# Substitutions in an antibody Fv against a Verticillium cupin

The antibody covered a patch of strands and adjoining loops on a cupin type-1 domain-containing protein from Verticillium. This surface mixed charged and polar side chains with glycines and small hydrophobic spots.

Target sequence: MEPAPTPPPSADAQHYPKHFPNMLKSYRPSDHDAFRRVLWTGLHSQLTTITVPEGGNMVEDIQSADQTITITTGSALAQVGSRNSPRQQALRAGDMLTVPAGAPCELVNTGPMPLGVLLVTSW

Starting Fv, heavy-chain and light-chain variable domains: VH: QVQLVQSGAEVKKPGSSVKVSCKASGGSFRNSAVHWVRQAPGQGLEWMGGIYVIYGTPDYNQRFKGRVTITADESTSTAYMELSSLRSEDTAVYYCARGGGFGGPSYGPEYWGQGTLVTVSS VL: DIVMTQTPLSLSVTPGQPASISCRSSQSLTVNDDASLLHWYLQKPGQSPQLLIYFASRRLSGVPDRFSGSGSGTDFTLKISRVEAEDVGVYYCMQRFGLLLTFGQGTKLEIK

In silico complex, binder last:
């Protein structure tokens, strides 16, 4: 275990490693309604876990930051871009999708079970 | 259970505007999308536009050329649709419908209001 | 833009007989052969539309099992195995991309 460094600059948050075990199996029955939880916020990135119920979706507004989407459980259909340039991508557990800043993205839960998502936002 | 209750019927003159309200109860209004769909007498369903409540981001059917404004008020769980520069062909039943949005039904609206008749006549 | 075309536009059926309604989209609604984003609604006389089938074949809870949906790509079918009087109304196929909803023209089902 490494000792804590001297106090960081004013941009607080956690300057130490944070371990998130078992994230690929992070579905919980009590959380099967749609939810979003920030797990960790660093100086240049944020890790968020998202659960999308059966028949549900996840919509991200247009962002000024890049997003990396990892499917932890279930199946999804990503709808990326606008009606003028639509793209669709099927995703399964273990798949990742990068969404560049300024691109709209929706994940549609096409499976019979809740969809688990890990989202990294980077700026 | 989700319920959508719309404002009452309206009679309007050409050139005026109408604003229809849609009050939601049950479920998470914040995490839904509200759609507006109209139906002229004897005709099919026509999507007018919708809004993601959590983001306040509307999208519109371009056929209305900016005559439609859709908003949502989280504090009252109410969505609104305003149609301006009314014409006789805007006579229709206007429905609000709830679906889509964060965690909401991805297939489309499952819950519909009772409809609001708007009659445009001189 | 996606165009949704239903056939027939009107259908008269003797009670107890089957009915079949087709929907064709101008673009594929199926990605990677598994997910079909085509939905079916019924609007009974004097009522708001109600969802019957989502993702081409999934019946909404409470919808009778005499309703079934099938199809992929650009061609989809709604079938009623034995038509009942309460099935009268207009059937719409629909697809969604983001907030955009696109409906077919509707198929009016009548009892003869």

All structures and binding outcomes here were computed, and none was measured. Each variant was made from the parent, meaning the best design so far, and compared with it. Numbering runs sequentially along each chain.

## 1. Heavy-chain alanine 33 to valine

Modelling placed heavy-chain alanine 33 to valine above the starting design. In CDR-H1, alanine had made no steady contact, whereas valine brushed target Asn57 and Glu106. Heavy-chain Tyr52 and Ile54 gained packing and Tyr55 a hydrogen bond to the target Cys105 backbone, although losses included the salt bridge from heavy-chain Asp59 to target Arg83. Valine may have helped by settling its neighbours. This variant became the parent.

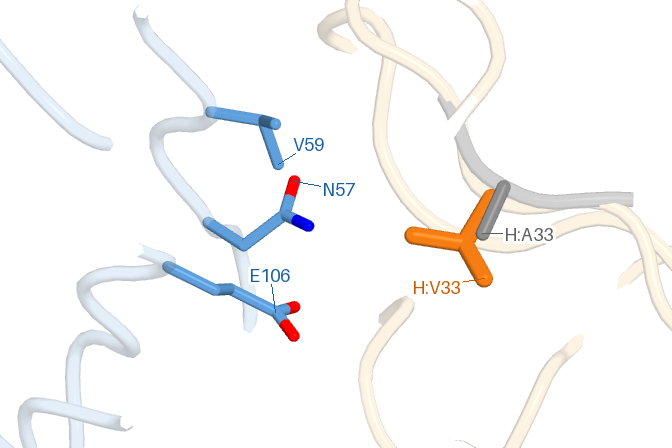
Heavy-chain alanine 33 to valine, with the old side chain in gray overlaid on the new pose, the new one in orange, and target Asn57, Val59 and Glu106 in blue. In every panel, a dashed line is a polar contact in that particular model; the discussion ignores those that don't recur across predictions.

## 2. Heavy-chain tyrosine 52 to glutamate

With heavy-chain tyrosine 52 to glutamate, the variant was predicted to bind worse. The CDR-H2 tyrosine had rested against target Val59 and Glu106 and hydrogen-bonded to the latter. Glutamate instead formed a salt bridge with target Arg83, which apparently could not repay the loss of the ring's contacts.

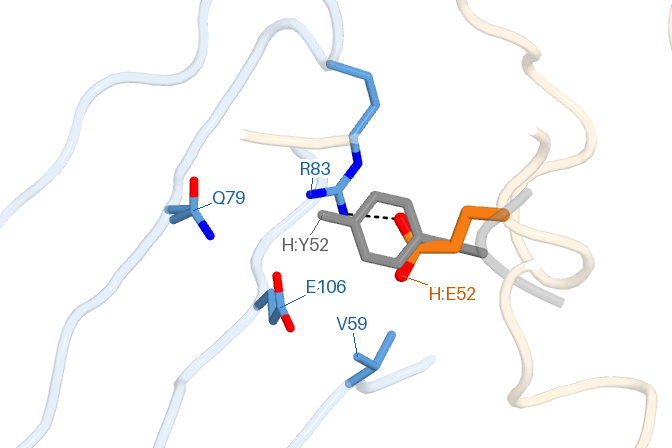
Heavy-chain tyrosine 52 to glutamate, with target Val59, Arg83 and Glu106.

## 3. Light-chain arginine 58 to tryptophan

In predicted binding, light-chain arginine 58 to tryptophan fell far short of the parent. This CDR-L2 arginine had formed a salt bridge with target Glu54 and hydrogen bonds to the backbone of target Thr110 and Gly111. Tryptophan only lay against target Pro112. A neutral ring probably could not replace a charged group with several hydrogen-bond donors.

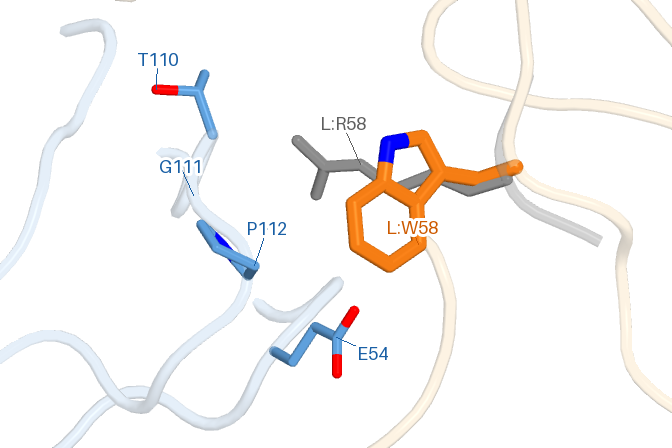
Light-chain arginine 58 to tryptophan, with target Glu54, Thr110, Gly111 and Pro112.

## 4. Light-chain glycine 98 to alanine

For light-chain glycine 98 to alanine, computed binding deteriorated sharply. The CDR-L3 glycine's backbone hydrogen bond to target Gln79 disappeared, and alanine merely grazed target Gln88. Light-chain Asn32 and Phe55 also lost their packing. The methyl group may have shifted the light chain's fit while offering little in return.

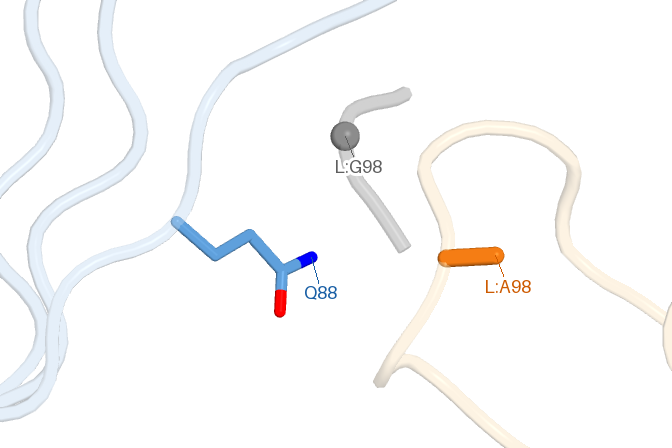
Light-chain glycine 98 to alanine, old binder overlaid on the new pose, with target Gln88.

## 5. Light-chain phenylalanine 97 to proline

Modelling light-chain phenylalanine 97 to proline suggested poorer binding. The CDR-L3 phenylalanine had packed against target Pro86 and Gln88, whereas proline only skimmed these and nearby residues. Its small ring probably lacked the reach to cover that surface.

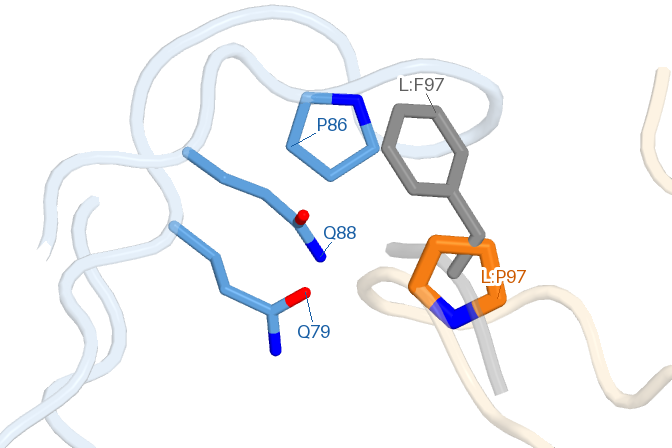
Light-chain phenylalanine 97 to proline, with target Gln79, Pro86 and Gln88.

## 6. Heavy-chain serine 106 to proline

Next came heavy-chain serine 106 to proline. It hurt predicted binding. The CDR-H3 serine had hydrogen-bonded to the target Gly55 backbone through both its own backbone and its hydroxyl. Proline, which has neither an amide hydrogen nor a hydroxyl, lost both bonds. Its packing against target Gly55 and Val108 seemed too little compensation.

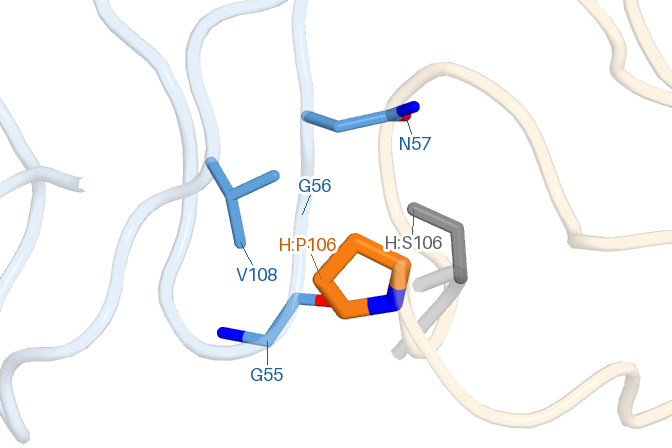
Heavy-chain serine 106 to proline, with target Gly55, Gly56, Asn57 and Val108.

## 7. Heavy-chain serine 106 to histidine

The prediction put heavy-chain serine 106 to histidine below the parent. The backbone hydrogen bond with target Gly55 survived, but the side-chain bond did not, and heavy-chain Ile54 and light-chain Phe97 lost some packing. Giving up the hydroxyl's bond without a polar replacement was a plausible cause.

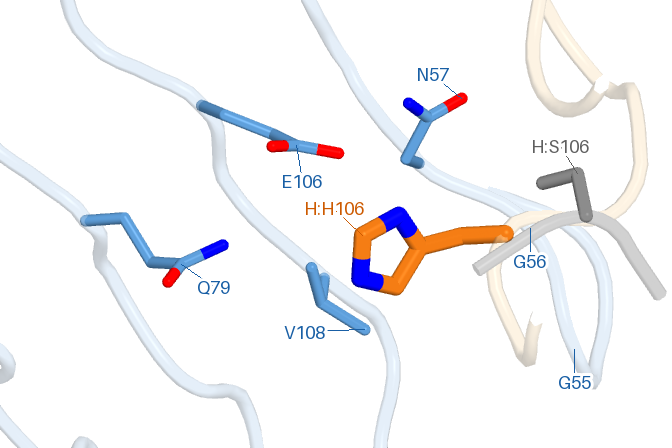
Heavy-chain serine 106 to histidine, with target Gly55, Asn57, Glu106 and Val108.

## 8. Light-chain glycine 98 to asparagine

With light-chain glycine 98 to asparagine, the variant was expected to bind far worse. Asparagine lost the backbone hydrogen bond to target Gln79 and found no lasting partner. Light-chain Phe97 picked up a bond to that glutamine and heavy-chain Asp59 regained its salt bridge, but packing against target Pro86 and Thr110 was lost. Like alanine, asparagine seemed to disturb the fit without adding useful contact of its own.

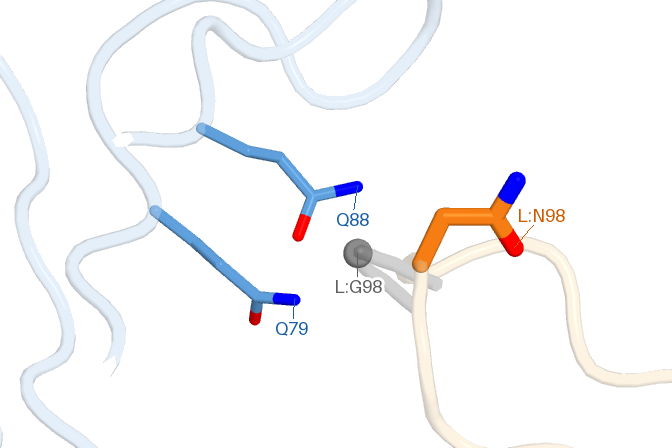
Light-chain glycine 98 to asparagine, old binder overlaid on the new pose, with target Gln79 and Gln88.

## 9. Heavy-chain aspartate 59 to tryptophan

The modelled binding of heavy-chain aspartate 59 to tryptophan trailed the parent's by a wide margin. The CDR-H2 aspartate had sat against target Arg83, which tryptophan hardly touched. Despite gains elsewhere, light-chain Phe97 lost its packing against target Pro86 and Gln88, suggesting that the bulky ring disrupted the neighbouring interface.

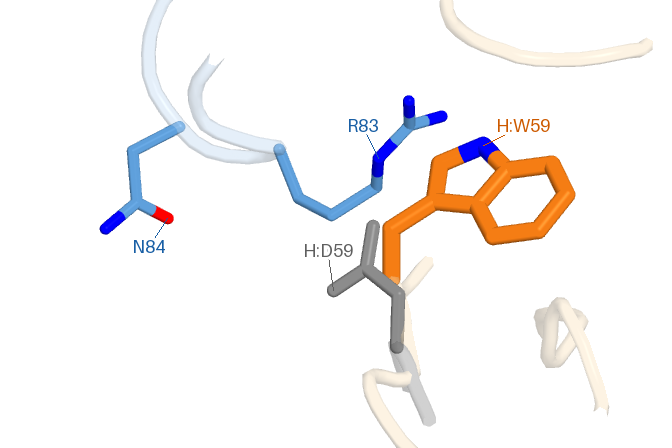
Heavy-chain aspartate 59 to tryptophan, with target Arg83 and Asn84.

## 10. Heavy-chain proline 105 to glycine

For heavy-chain proline 105 to glycine, predicted binding stayed about the same. Both residues made only glancing contact from CDR-H3 around target Gly55. The backbone hydrogen bond to that glycine passed from heavy-chain Ser106 to Tyr107, so the loop may have exchanged one comparable arrangement for another. The parent was kept.

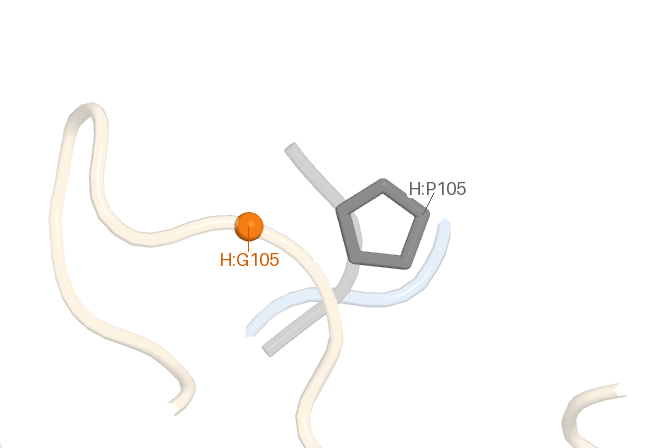
Heavy-chain proline 105 to glycine, old binder overlaid on the new pose, with no target residue near enough to draw.

## 11. Light-chain tyrosine 54 to histidine

Modelling light-chain tyrosine 54 to histidine suggested essentially unchanged binding. At this framework position, histidine kept the hydrogen bond to target Glu54 but not tyrosine's packing against it. The polar link may therefore have mattered more than ring size. Histidine was not carried forward.

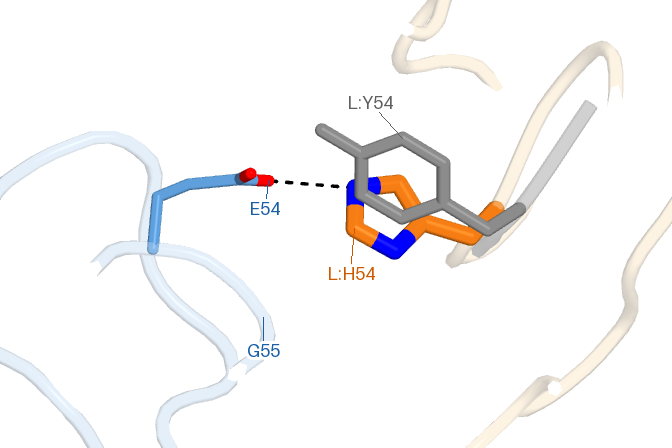
Light-chain tyrosine 54 to histidine, with target Glu54 and Gly55.

## 12. Heavy-chain aspartate 59 to glutamine

The next substitution was heavy-chain aspartate 59 to glutamine. It made little difference to predicted binding and was not kept. Packing against target Arg83 gave way to faint contact with that residue and target Pro86. Negative charge thus seemed dispensable in this parent, pointing to bulk as tryptophan's likelier problem.

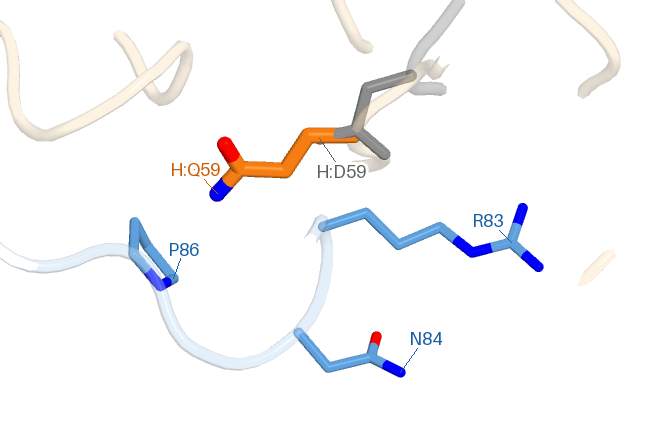
Heavy-chain aspartate 59 to glutamine, with target Arg83, Asn84 and Pro86.

## 13. Heavy-chain serine 106 to asparagine and light-chain glycine 98 to lysine

Together, heavy-chain serine 106 to asparagine and light-chain glycine 98 to lysine were modelled as roughly level with the parent. Asparagine kept the backbone bond with target Gly55, while its side chain packed against and hydrogen-bonded to target Asn57. Lysine lost the bond to target Gln79 and just reached target Gln88. A heavy-chain gain may have offset a light-chain loss, but neither substitution was tested alone. Neither was retained.

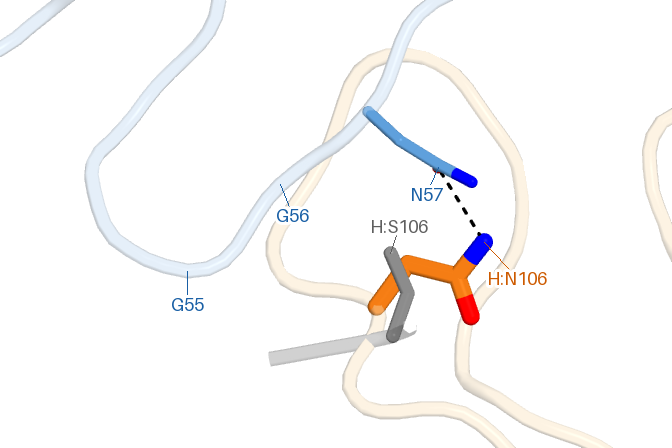
Heavy-chain serine 106 to asparagine, with target Gly55, Gly56 and Asn57.

## 14. Heavy-chain tyrosine 107 to phenylalanine and light-chain leucine 101 to glutamine

With heavy-chain tyrosine 107 to phenylalanine and light-chain leucine 101 to glutamine, the variant was predicted to bind much worse. The CDR-H3 tyrosine had hydrogen-bonded to target Gln79 and packed against it and target Val108. Phenylalanine, lacking the hydroxyl, lay against target Gly55 instead. Neither residue at the CDR-L3 position made steady target contact, but glutamine could have altered the antibody's internal packing, so the blame could not be assigned.

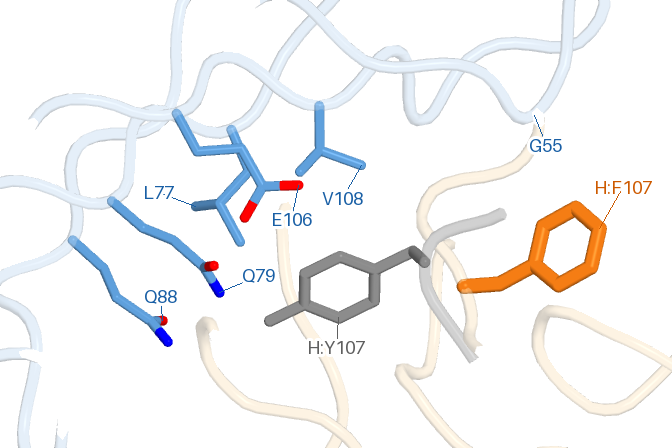
Heavy-chain tyrosine 107 to phenylalanine, with target Gly55, Gln79 and Val108.

## 15. Heavy-chain tyrosine 52 to isoleucine and tyrosine 55 to phenylalanine

In computed binding, heavy-chain tyrosine 52 to isoleucine with tyrosine 55 to phenylalanine underperformed the parent. Isoleucine gave up the contacts with target Val59 and Glu106 and scarcely met target Arg83. Phenylalanine packed along target Val59, Glu60 and Asp61 but had no hydroxyl to bond to the target Cys105 backbone. Either CDR-H2 change could have been responsible.

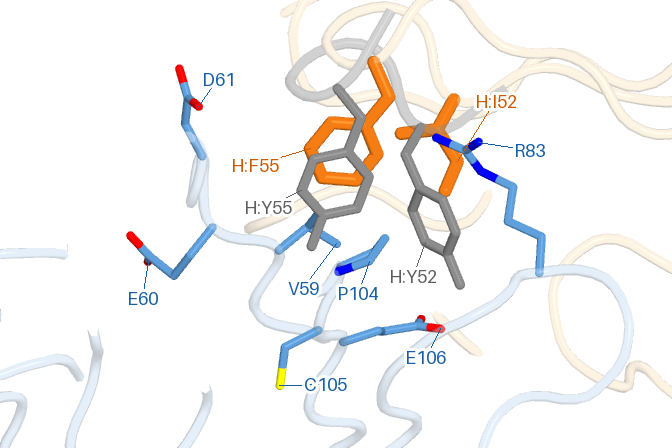
Heavy-chain tyrosine 52 to isoleucine and tyrosine 55 to phenylalanine, with target Val59, Arg83, Cys105 and Glu106.

## 16. Heavy-chain asparagine 31 to arginine and serine 106 to threonine

For heavy-chain asparagine 31 to arginine with serine 106 to threonine, predicted binding improved. In CDR-H1, arginine kept the hydrogen bond to the target Val59 backbone and packed against that residue. It added a backbone bond to target Asn57 and a salt bridge with target Glu60, despite approaching the like charge of target Arg36.

Threonine kept the backbone bond with target Gly55, moved its side-chain bond to target Glu106 and packed against target Asn57 and Val108, plausibly helped by its extra methyl. The two contributions could not be separated, and both substitutions entered the parent.

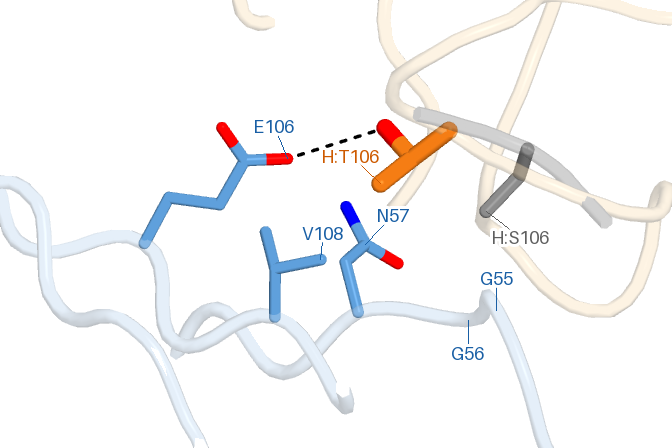
Heavy-chain serine 106 to threonine, with target Gly55, Asn57, Glu106 and Val108.

## 17. Light-chain glycine 98 to phenylalanine

Modelling light-chain glycine 98 to phenylalanine suggested better binding. Phenylalanine preserved the backbone bond to target Gln79 and spread across the target from Gln79 to Arg83, as well as Pro86 and Gln88. Target Arg83 also gained a salt bridge with heavy-chain Asp59, a bond to the heavy-chain Tyr60 backbone and packing from light-chain Phe97. The flat ring probably filled space that alanine, asparagine and lysine had not used well, although those were tested in an earlier parent. The substitution was kept.

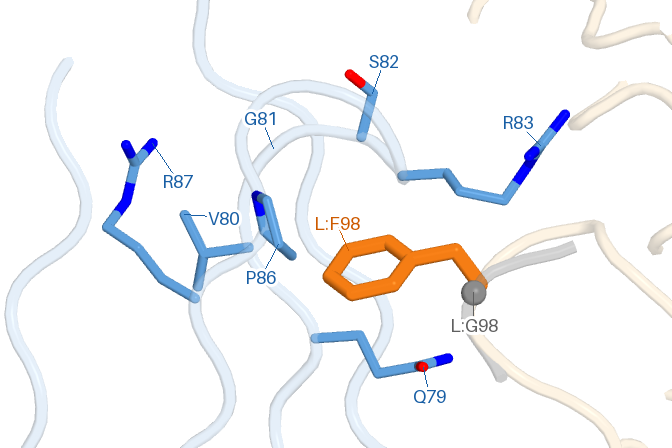
Light-chain glycine 98 to phenylalanine, with target Gln79, Val80, Gly81, Ser82, Arg83 and Pro86.

## The resulting design

The best design combined heavy-chain Arg31, Val33 and Thr106 with light-chain Phe98. It was predicted to bind far better than the start, and its interface was modelled with confidence.

Final sequence: VH: QVQLVQSGAEVKKPGSSVKVSCKASGGSFRRSVVHWVRQAPGQGLEWMGGIYVIYGTPDYNQRFKGRVTITADESTSTAYMELSSLRSEDTAVYYCARGGGFGGPTYGPEYWGQGTLVTVSS VL: DIVMTQTPLSLSVTPGQPASISCRSSQSLTVNDDASLLHWYLQKPGQSPQLLIYFASRRLSGVPDRFSGSGSGTDFTLKISRVEAEDVGVYYCMQRFFLLLTFGQGTKLEIK

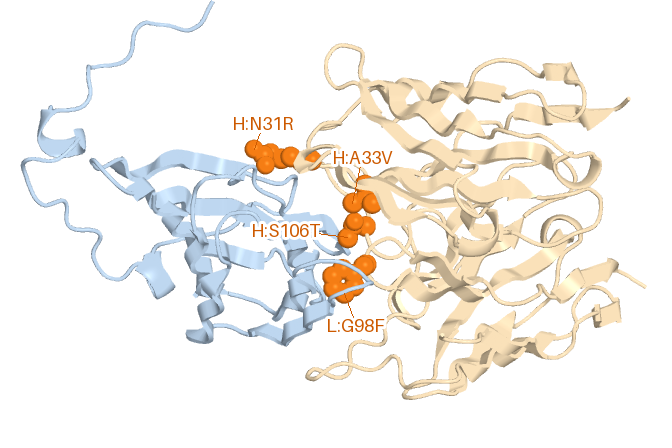
The whole final complex, with the target in pale blue, the binder in pale orange and side chains that differ from the start as orange spheres.

## What this target wants from a binder

The predictions favored positive side chains facing the target's acidic residues. Light-chain Arg58 at target Glu54 had the clearest support. Heavy-chain Arg30 and Arg31 and light-chain Arg96 paired with target Asp61, Glu60 and Glu106, respectively, though none was tested alone.

They also favored aromatic rings at light-chain 97 and 98, covering the target between Gln79 and Gln88, and tyrosines at heavy-chain 52, 55 and 107, with the evidence for the last two coming from paired substitutions. Valine suited heavy-chain 33. Heavy-chain 106 did best with a small polar residue that kept the backbone bond to target Gly55 and made a side-chain hydrogen bond too.

Modest changes were tolerated at heavy-chain 59 and 105 and light-chain 54. The predictions argued against tryptophan at light-chain 58 or heavy-chain 59, glutamate at heavy-chain 52, proline at light-chain 97, proline or histidine at heavy-chain 106, and alanine or asparagine at light-chain 98. Added bulk fared best where it brought new packing and preserved the position's backbone hydrogen bond.